# Fitting a nanobody to a peptidylprolyl isomerase

The surface covered by this nanobody, on a peptidylprolyl isomerase from Betaproteobacteria, spans strands, loops and helices. It mixes aromatic and aliphatic side chains with many acidic ones.

Target sequence: MKIDDDALVSIDVSMSDAQDNLLEKTDAPLTYLHGHGDIFSRIEEELRGKEAGAQVRVQLEPEEAFGDYDPELITLVAVDDLGEGVAVGMKVDGASVGASEGVHTVTDIAEGMAVLDGNHPLAGSALRFEVTVIEVRAATDEEIEAADAVALPDFVRVVEPISRTLH

Starting nanobody: QVQLVQSGGGLVQAGGSLRLSCAASVRIGMNYTMGWYRQAPGKQRELVADIFGLFLKRYADSGKGRFTISRDNAKNTVYLQMNRLKPEDTAVYYCHALRLGRSRPEAWGQGTQVTVSS

Co-folded model of the target and the binder:
Amino acid sequence: MKIDDDALVSIDVSMSDAQDNLLEKTDAPLTYLHGHGDIFSRIEEELRGKEAGAQVRVQLEPEEAFGDYDPELITLVAVDDLGEGVAVGMKVDGASVGASEGVHTVTDIAEGMAVLDGNHPLAGSALRFEVTVIEVRAATDEEIEAADAVALPDFVRVVEPISRTLH
Amino acid sequence: QVQLVQSGGGLVQAGGSLRLSCAASVRIGMNYTMGWYRQAPGKQRELVADIFGLFLKRYADSGKGRFTISRDNAKNTVYLQMNRLKPEDTAVYYCHALRLGRSRPEAWGQGTQVTVSS
Repeated sequence: MKIDDDALVSIDVSMSDAQDNLLEKTDAPLTYLHGHGDIFSRIEEELRGKEAGAQVRVQLEPEEAFGDYDPELITLVAVDDLGEGVAVGMKVDGASVGASEGVHTVTDIAEGMAVLDGNHPLAGSALRFEVTVIEVRAATDEEIEAADAVALPDFVRVVEPISRTLH
Repeated sequence: QVQLVQSGGGLVQAGGSLRLSCAASVRIGMNYTMGWYRQAPGKQRELVADIFGLFLKRYADSGKGRFTISRDNAKNTVYLQMNRLKPEDTAVYYCHALRLGRSRPEAWGQGTQVTVSS
């Protein structure tokens, strides 16, 4: 079966930096629903029309993957505001300590101040993906509906969606 | 808005196990980080474990080797299996989701108390 929209696809993935140093790989095949944004769109494009056993290699620029590095996500906070046990490498909720939302990592502590970095660890990185297609099957109507429907009751779904109606 | 519904938690003896569950109101793919934080008295809310993308897992050192994060794609749910629990694991545990990108919208679960008695 060839990969197209609403296929359930099992893949092995290896992710490397632009110098081919391995960063991560799947331990077991990853299953995704094609055409629903489960994986990076550049990888979806490369996999369309492929079959089980196919192998693709693609490089994603930062904006196609985890985004550009954003220096505005760097914040300085007083060590005293971080509570007990602060150390370099600690990962905290940025909003709780006066930084932006999301995970922040303490990257340095000096002169009573801590540097918090709210960037994704791979922000600003070009990434190389090697993908092997393991299995392709058609999703059932129930599987497609479950993927599009949130698991909550209908009364919870009356909350207005985020304004991006194209998805 | 993304909504996160937690289940699990409670009181357990040291050496015991608990499993936490968190269901998301939106589809979770490579454009989300989803996972667990905890907050003990006098400490900041700290990461326990997360999944970014569909396969990239991180663990805090405090739970490494004892805690396992996993995902059920069909149920849009993330699990935290906590084994060999210690009194220092006592905290309120929060499910967290963050959509990657410029706006970086996030959501928190309601929180659940985990208490490990010695």

All structures and outcomes here were computed, not measured. Numbering runs sequentially along each chain rather than by an antibody scheme. Each variant was built on the best design so far, the incumbent, and compared with it.

## 1. F52S/E106L

After F52S/E106L, the binder was predicted to bind more loosely. In CDR2, F52 had only grazed target H120, while CDR3's E106 had sat near the like charges of target D93 and E101. Removing that acid might have eased repulsion, but the variant could not be placed reliably, leaving the loss unexplained. The starting design stayed.

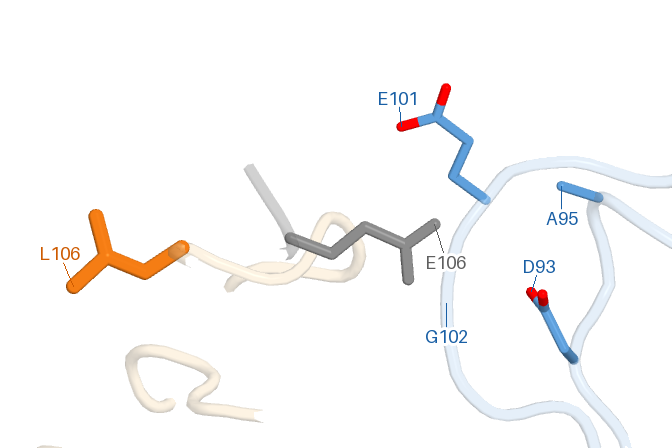
E106L near target D93 and E101, with the old side chain gray, the new one orange and target residues blue. In every panel, a dashed line is a polar contact in that particular model; the text follows the consensus of the predictions, so the two can differ.

## 2. M30A/R99D

Engineered into the incumbent, M30A/R99D roughly preserved predicted binding and was not adopted. In CDR1, M30 had touched target D38, I39 and F40. Alanine kept the latter two contacts, and its backbone hydrogen bond moved from target D38 to G37, suggesting that the long side chain was dispensable. Position 99 in CDR3 made no lasting contact with either charge.

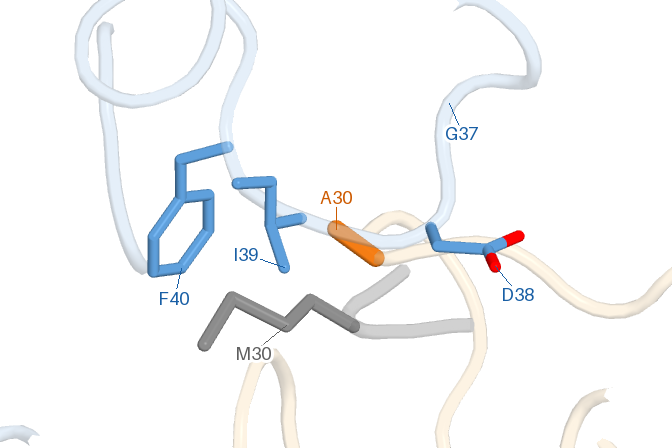
M30A beside target G37, D38, I39 and F40.

## 3. M30K/F55H

In silico, the M30K/F55H variant's affinity fell far below the incumbent's. CDR2's F55 had rested on target V13, T26 and L30, and binder M30 on target D38, I39 and F40. Both swaps brought polarity to largely hydrophobic spots, a plausible cost, although no dependable pose emerged to show it.

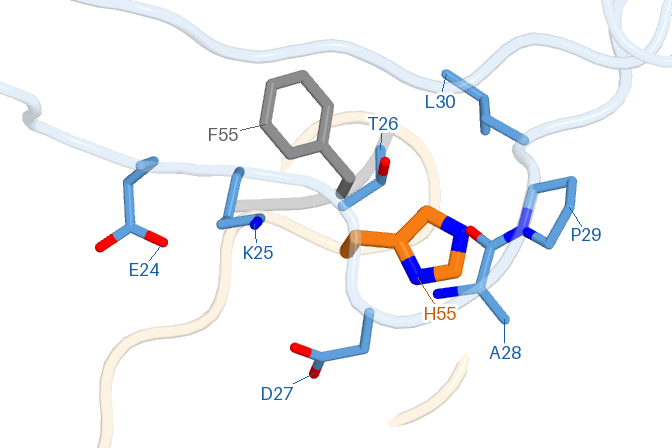
F55H, with the variant overlaid on the earlier pose, near target E24, T26 and L30.

## 4. M30A/G53A

In the model, M30A/G53A seemed favorable to binding, and it became the incumbent. Binder A30 behaved as in variant 2. In CDR2, G53 had lacked a stable contact, whereas alanine reached target F40. A methyl group against an aromatic ring could explain the gain, but G53A was never tested alone.

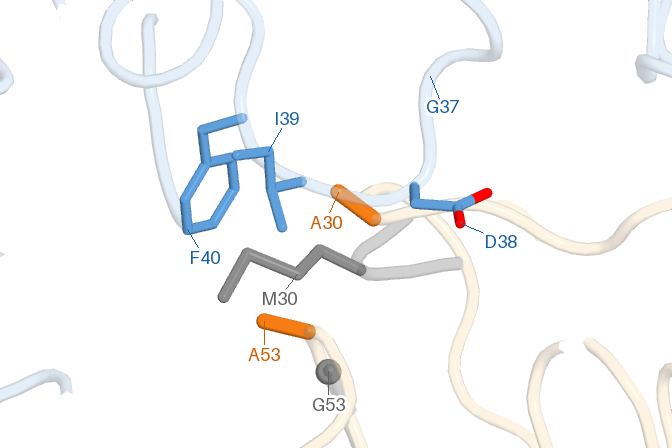
M30A/G53A beside target G37, D38, I39 and F40.

## 5. V26F/L56M

After V26F/L56M, the binder was expected to bind more loosely, so neither swap was kept. CDR1's V26 had packed against target V150, which phenylalanine only brushed. CDR2's L56 had touched target M15, E24 and F66, and methionine lost F66. The binder shifted, and its framework R45 lost a backbone hydrogen bond to target D93. Both replacements were hydrophobic, so shape may have been the problem.

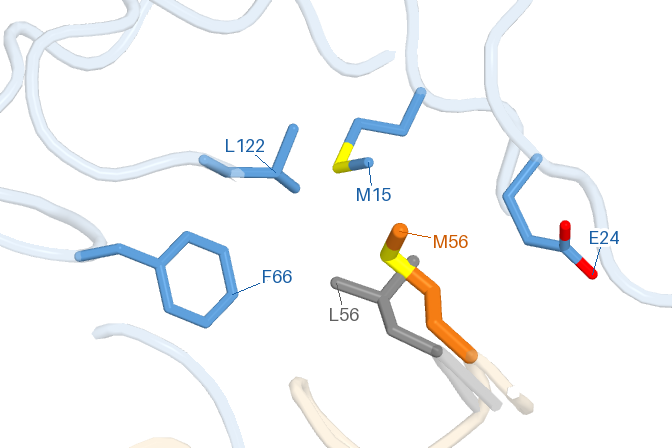
L56M among target M15, E24, F66 and L122.

## 6. R27V/L54Y

Built into the incumbent, R27V/L54Y greatly loosened predicted binding. CDR1's R27 had formed a salt bridge with target D38 and leaned on L33 and A147, while CDR2's L54 had lain against target L30 and D38. Valine cannot form that bridge, and tyrosine may have been too bulky, but there was no trustworthy pose to check either idea.

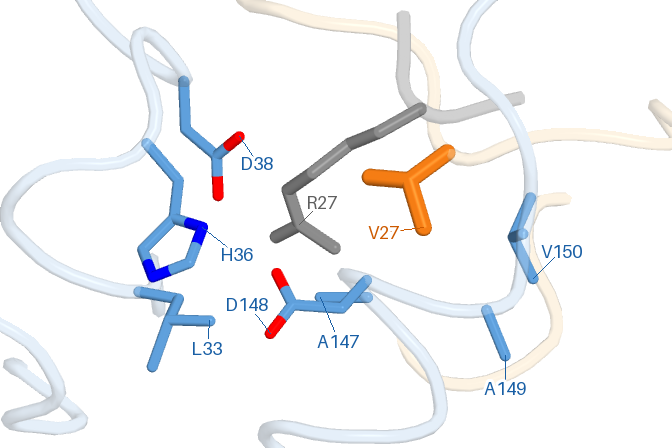
R27V near target L33, D38 and A147.

## 7. R27V/A30K

The computed affinity of R27V/A30K dropped sharply relative to the incumbent. These CDR1 swaps removed the salt bridge partner of target D38 and put a charge where alanine had met target I39 and F40. The binder's placement was again uncertain. Each swap had now appeared in two large losses, though neither alone.

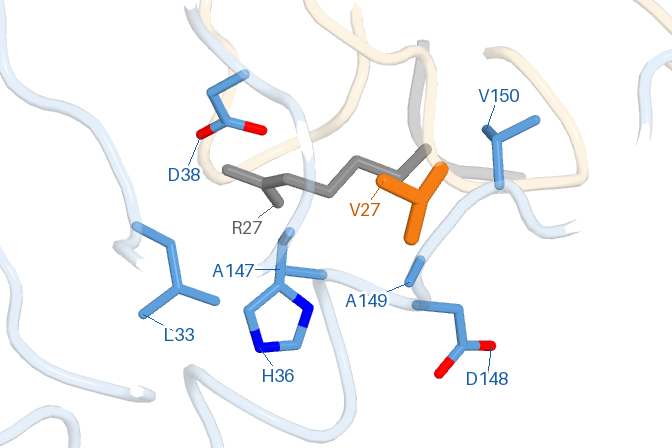
R27V, with the variant overlaid on the earlier pose, near target L33, D38 and A147.

## 8. F52L/L98Y

Placed in the incumbent, F52L/L98Y appeared unfavorable to modelled binding and was dropped. Binder F52 had by now settled against target F40 and F66, whereas leucine met target H120 in a shifted pose. CDR3's position 98 touched target E101 as either residue. Lost contact between aromatic rings was one possible cause.

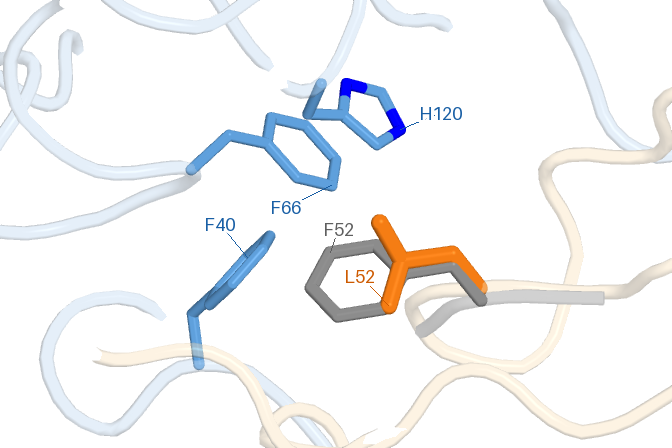
F52L with target F40, F66 and H120.

## 9. L54R/R58Q

After L54R/R58Q in CDR2, the binder was predicted to bind far more loosely. R54 kept leucine's contacts with target L30 and D38, adding a salt bridge to D38 and a hydrogen bond to the T31 backbone. However, binder R58 had lain across target K91 and V103, while glutamine scarcely reached K91. The pose moved, and framework L47 also lost target V103. The new polar bonds apparently could not offset the disruption.

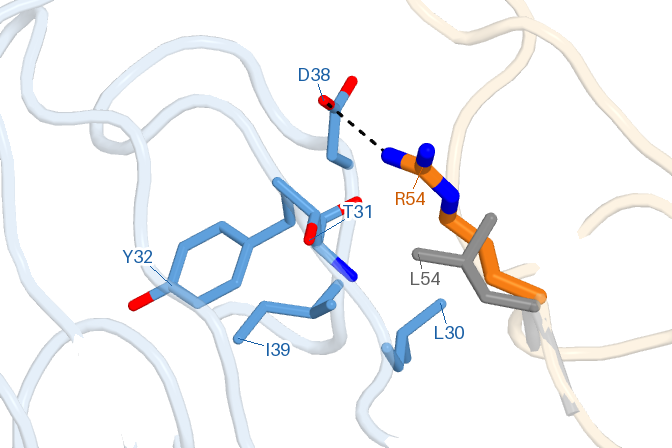
L54R beside target L30, T31 and D38.

## 10. F52Y/L56I

Engineered into the incumbent, F52Y/L56I tightened predicted binding and was carried forward. Tyrosine retained the ring's contacts with target F40 and F66 and added a hydrogen bond to the A65 backbone. Isoleucine, like leucine, touched target M15, E24 and F66. The pose adjusted, and framework N73 gained a hydrogen bond to target D38. The pair probably helped by adding polar bonds while preserving packing.

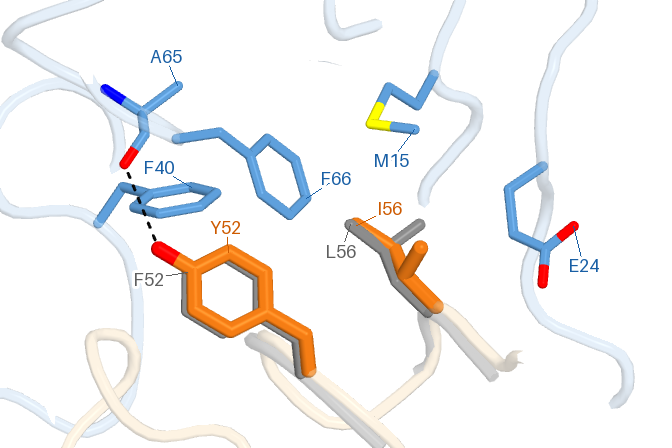
F52Y/L56I among target M15, E24, F40, A65 and F66.

## 11. S103R/P105D

In silico, the S103R/P105D variant's affinity improved, making it the incumbent. Neither CDR3 position held a persistent contact with the target before or after, so contacts did not explain the gain. An altered loop conformation was one possibility.

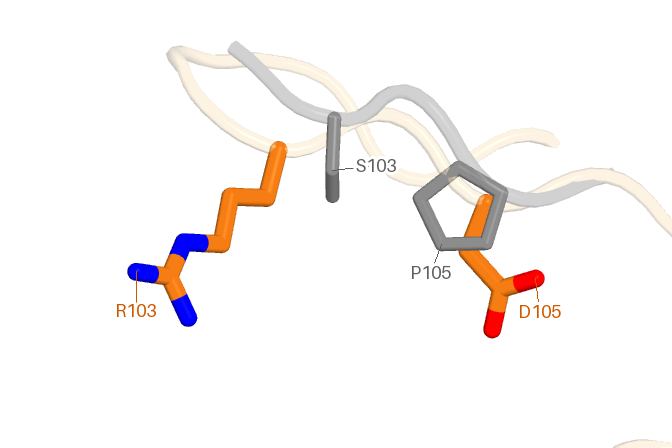
S103R/P105D, with no target residue near enough to draw.

## 12. I28L/L98F

By prediction, I28L/L98F seemed strongly unfavorable to binding. CDR1's position 28 had no stable target partner either way. Binder F98 kept leucine's contact with target E101 and added G102, and more contacts appeared elsewhere. These gains did not account for the loss, and both swaps were discarded.

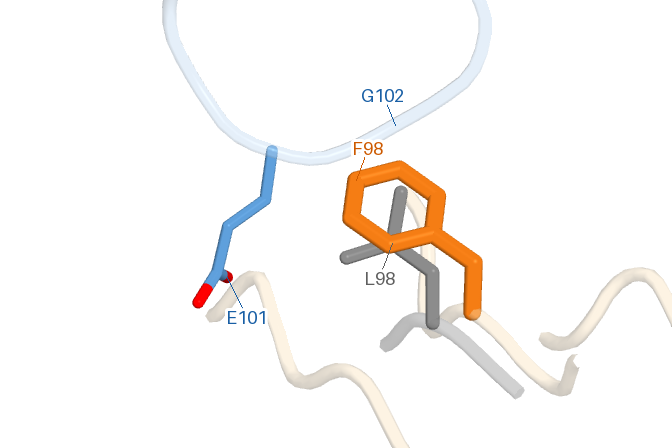
L98F beside target E101 and G102.

## 13. G101R/E106A

After G101R/E106A in CDR3, the binder was expected to bind tighter and became the incumbent. Where glycine had made no lasting contact, R101 lay against target E63 and G67 and hydrogen-bonded to the E63 backbone. Alanine at 106 removed an acid near target D93, while giving up most contact with target E101. Binder R103 now reached target L73 and the backbones of E101 and G118. Added bonds, reduced repulsion or both may have contributed.

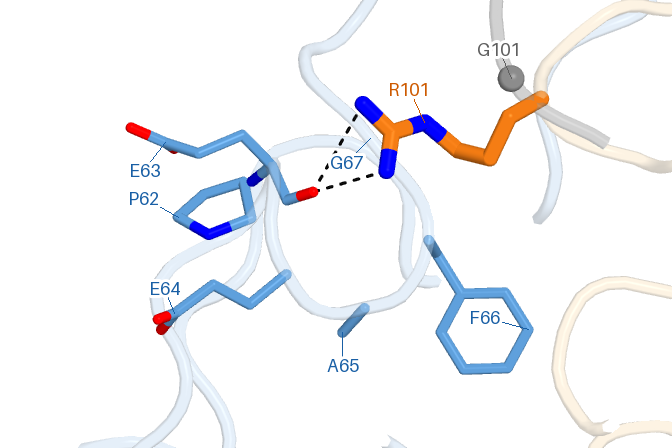
G101R alongside target P62 through G67.

## 14. Y52G/R103N

Introduced into the incumbent, Y52G/R103N severely weakened modelled binding. Glycine gave up tyrosine's contacts with target F40, F66 and A65, and asparagine lost arginine's with target L73, E101 and G118. The shorter residues presumably could not span these gaps, though their separate costs remained unknown.

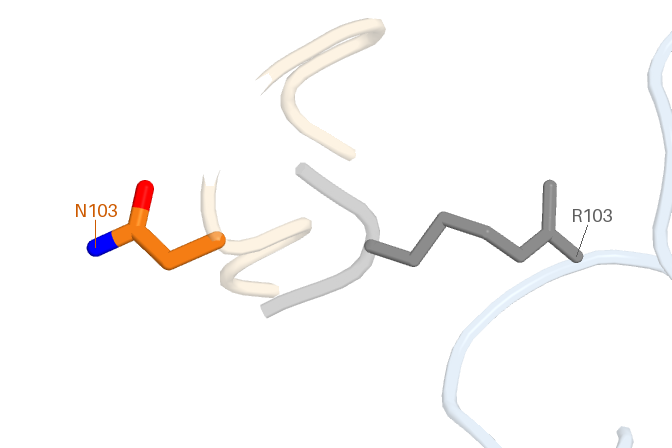
R103N, with the old binder overlaid on the new pose and no target residue near enough to draw.

## 15. D50G/L98S

The computed affinity of D50G/L98S declined steeply. CDR2's D50 had skimmed target V103, and binder L98 had rested on target E101. Neither replacement held a contact. Framework R45 and L47 also lost their backbone hydrogen bonds to target D93 and K91, suggesting that trimming these side chains unsettled the framework's fit.

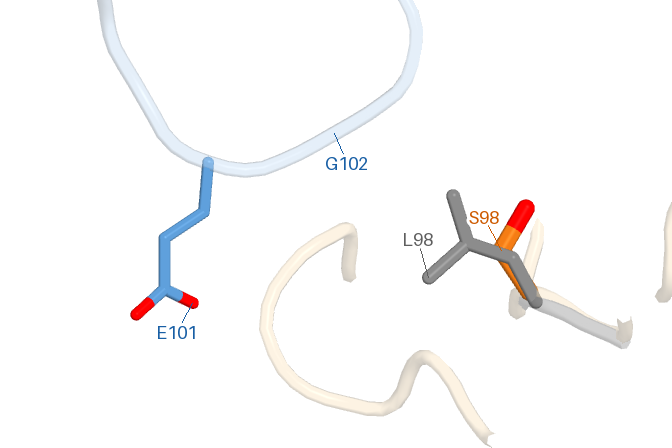
L98S beside target E101 and G102.

## 16. F55E/R58V

Placed in the incumbent, F55E/R58V appeared highly unfavorable to predicted binding. Binder F55 had nestled among target V13, M15, E24, T26 and F129, whereas glutamate touched only L30. Valine at 58 kept target K91 but lost V103. The pose shifted, separating binder Y52 from target F40 and breaking its bond to A65. As with histidine earlier, a polar residue probably suited this largely hydrophobic site poorly, although neither was tested alone.

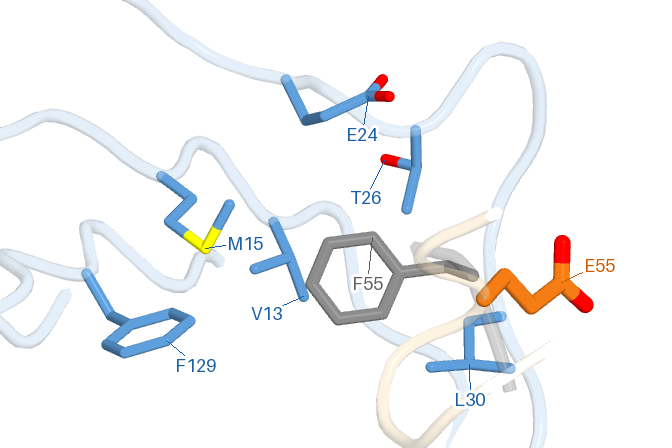
F55E with target V13, M15, E24, T26, L30 and F129.

## What this target wants

The best design was variant 13, which carried M30A/F52Y/G53A/L56I/G101R/S103R/P105D/E106A. It was predicted to bind far better than the start, with a confidently modelled interface.

Final nanobody: QVQLVQSGGGLVQAGGSLRLSCAASVRIGANYTMGWYRQAPGKQRELVADIYALFIKRYADSGKGRFTISRDNAKNTVYLQMNRLKPEDTAVYYCHALRLRRRRDAAWGQGTQVTVSS

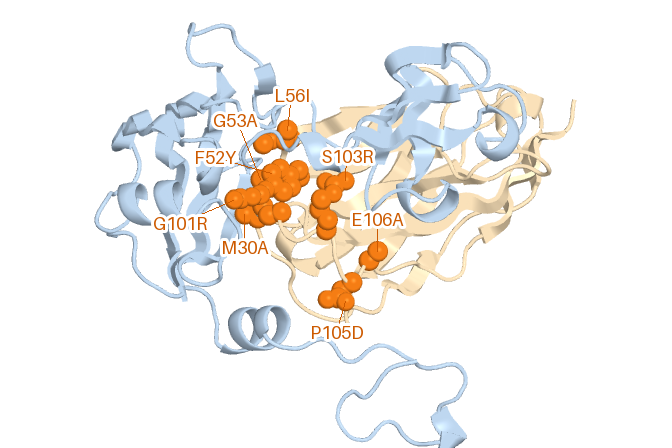
The final complex, with the target pale blue, the binder pale orange and side chains that differ from the start as orange spheres.

The predictions favor a hydrophobic CDR2 at the heart of the interface. Binder position 55 suits phenylalanine against target V13, M15 and F129, and position 52 suits tyrosine, which covers target F40 and F66 while bonding to the A65 backbone. Small alanines at binder positions 30 and 53 and aliphatic side chains at 54, 56 and 98 complete the packing.

Around this core, they favor binder arginines: R27 pairing with target D38, R58 lying on target K91 and V103, and R101 and R103 bonding to the target backbone. The favored design also has no acid at 106 and retains the framework backbone bonds from R45 and L47.

Since every swap came with a partner, these preferences are inferences. The predictions argue against lysine at binder position 30, polar residues at 55, loss of the ring at 52, replacement of the arginines at 27, 58 or 103, larger residues at 54, and either aromatic bulk or serine at 98.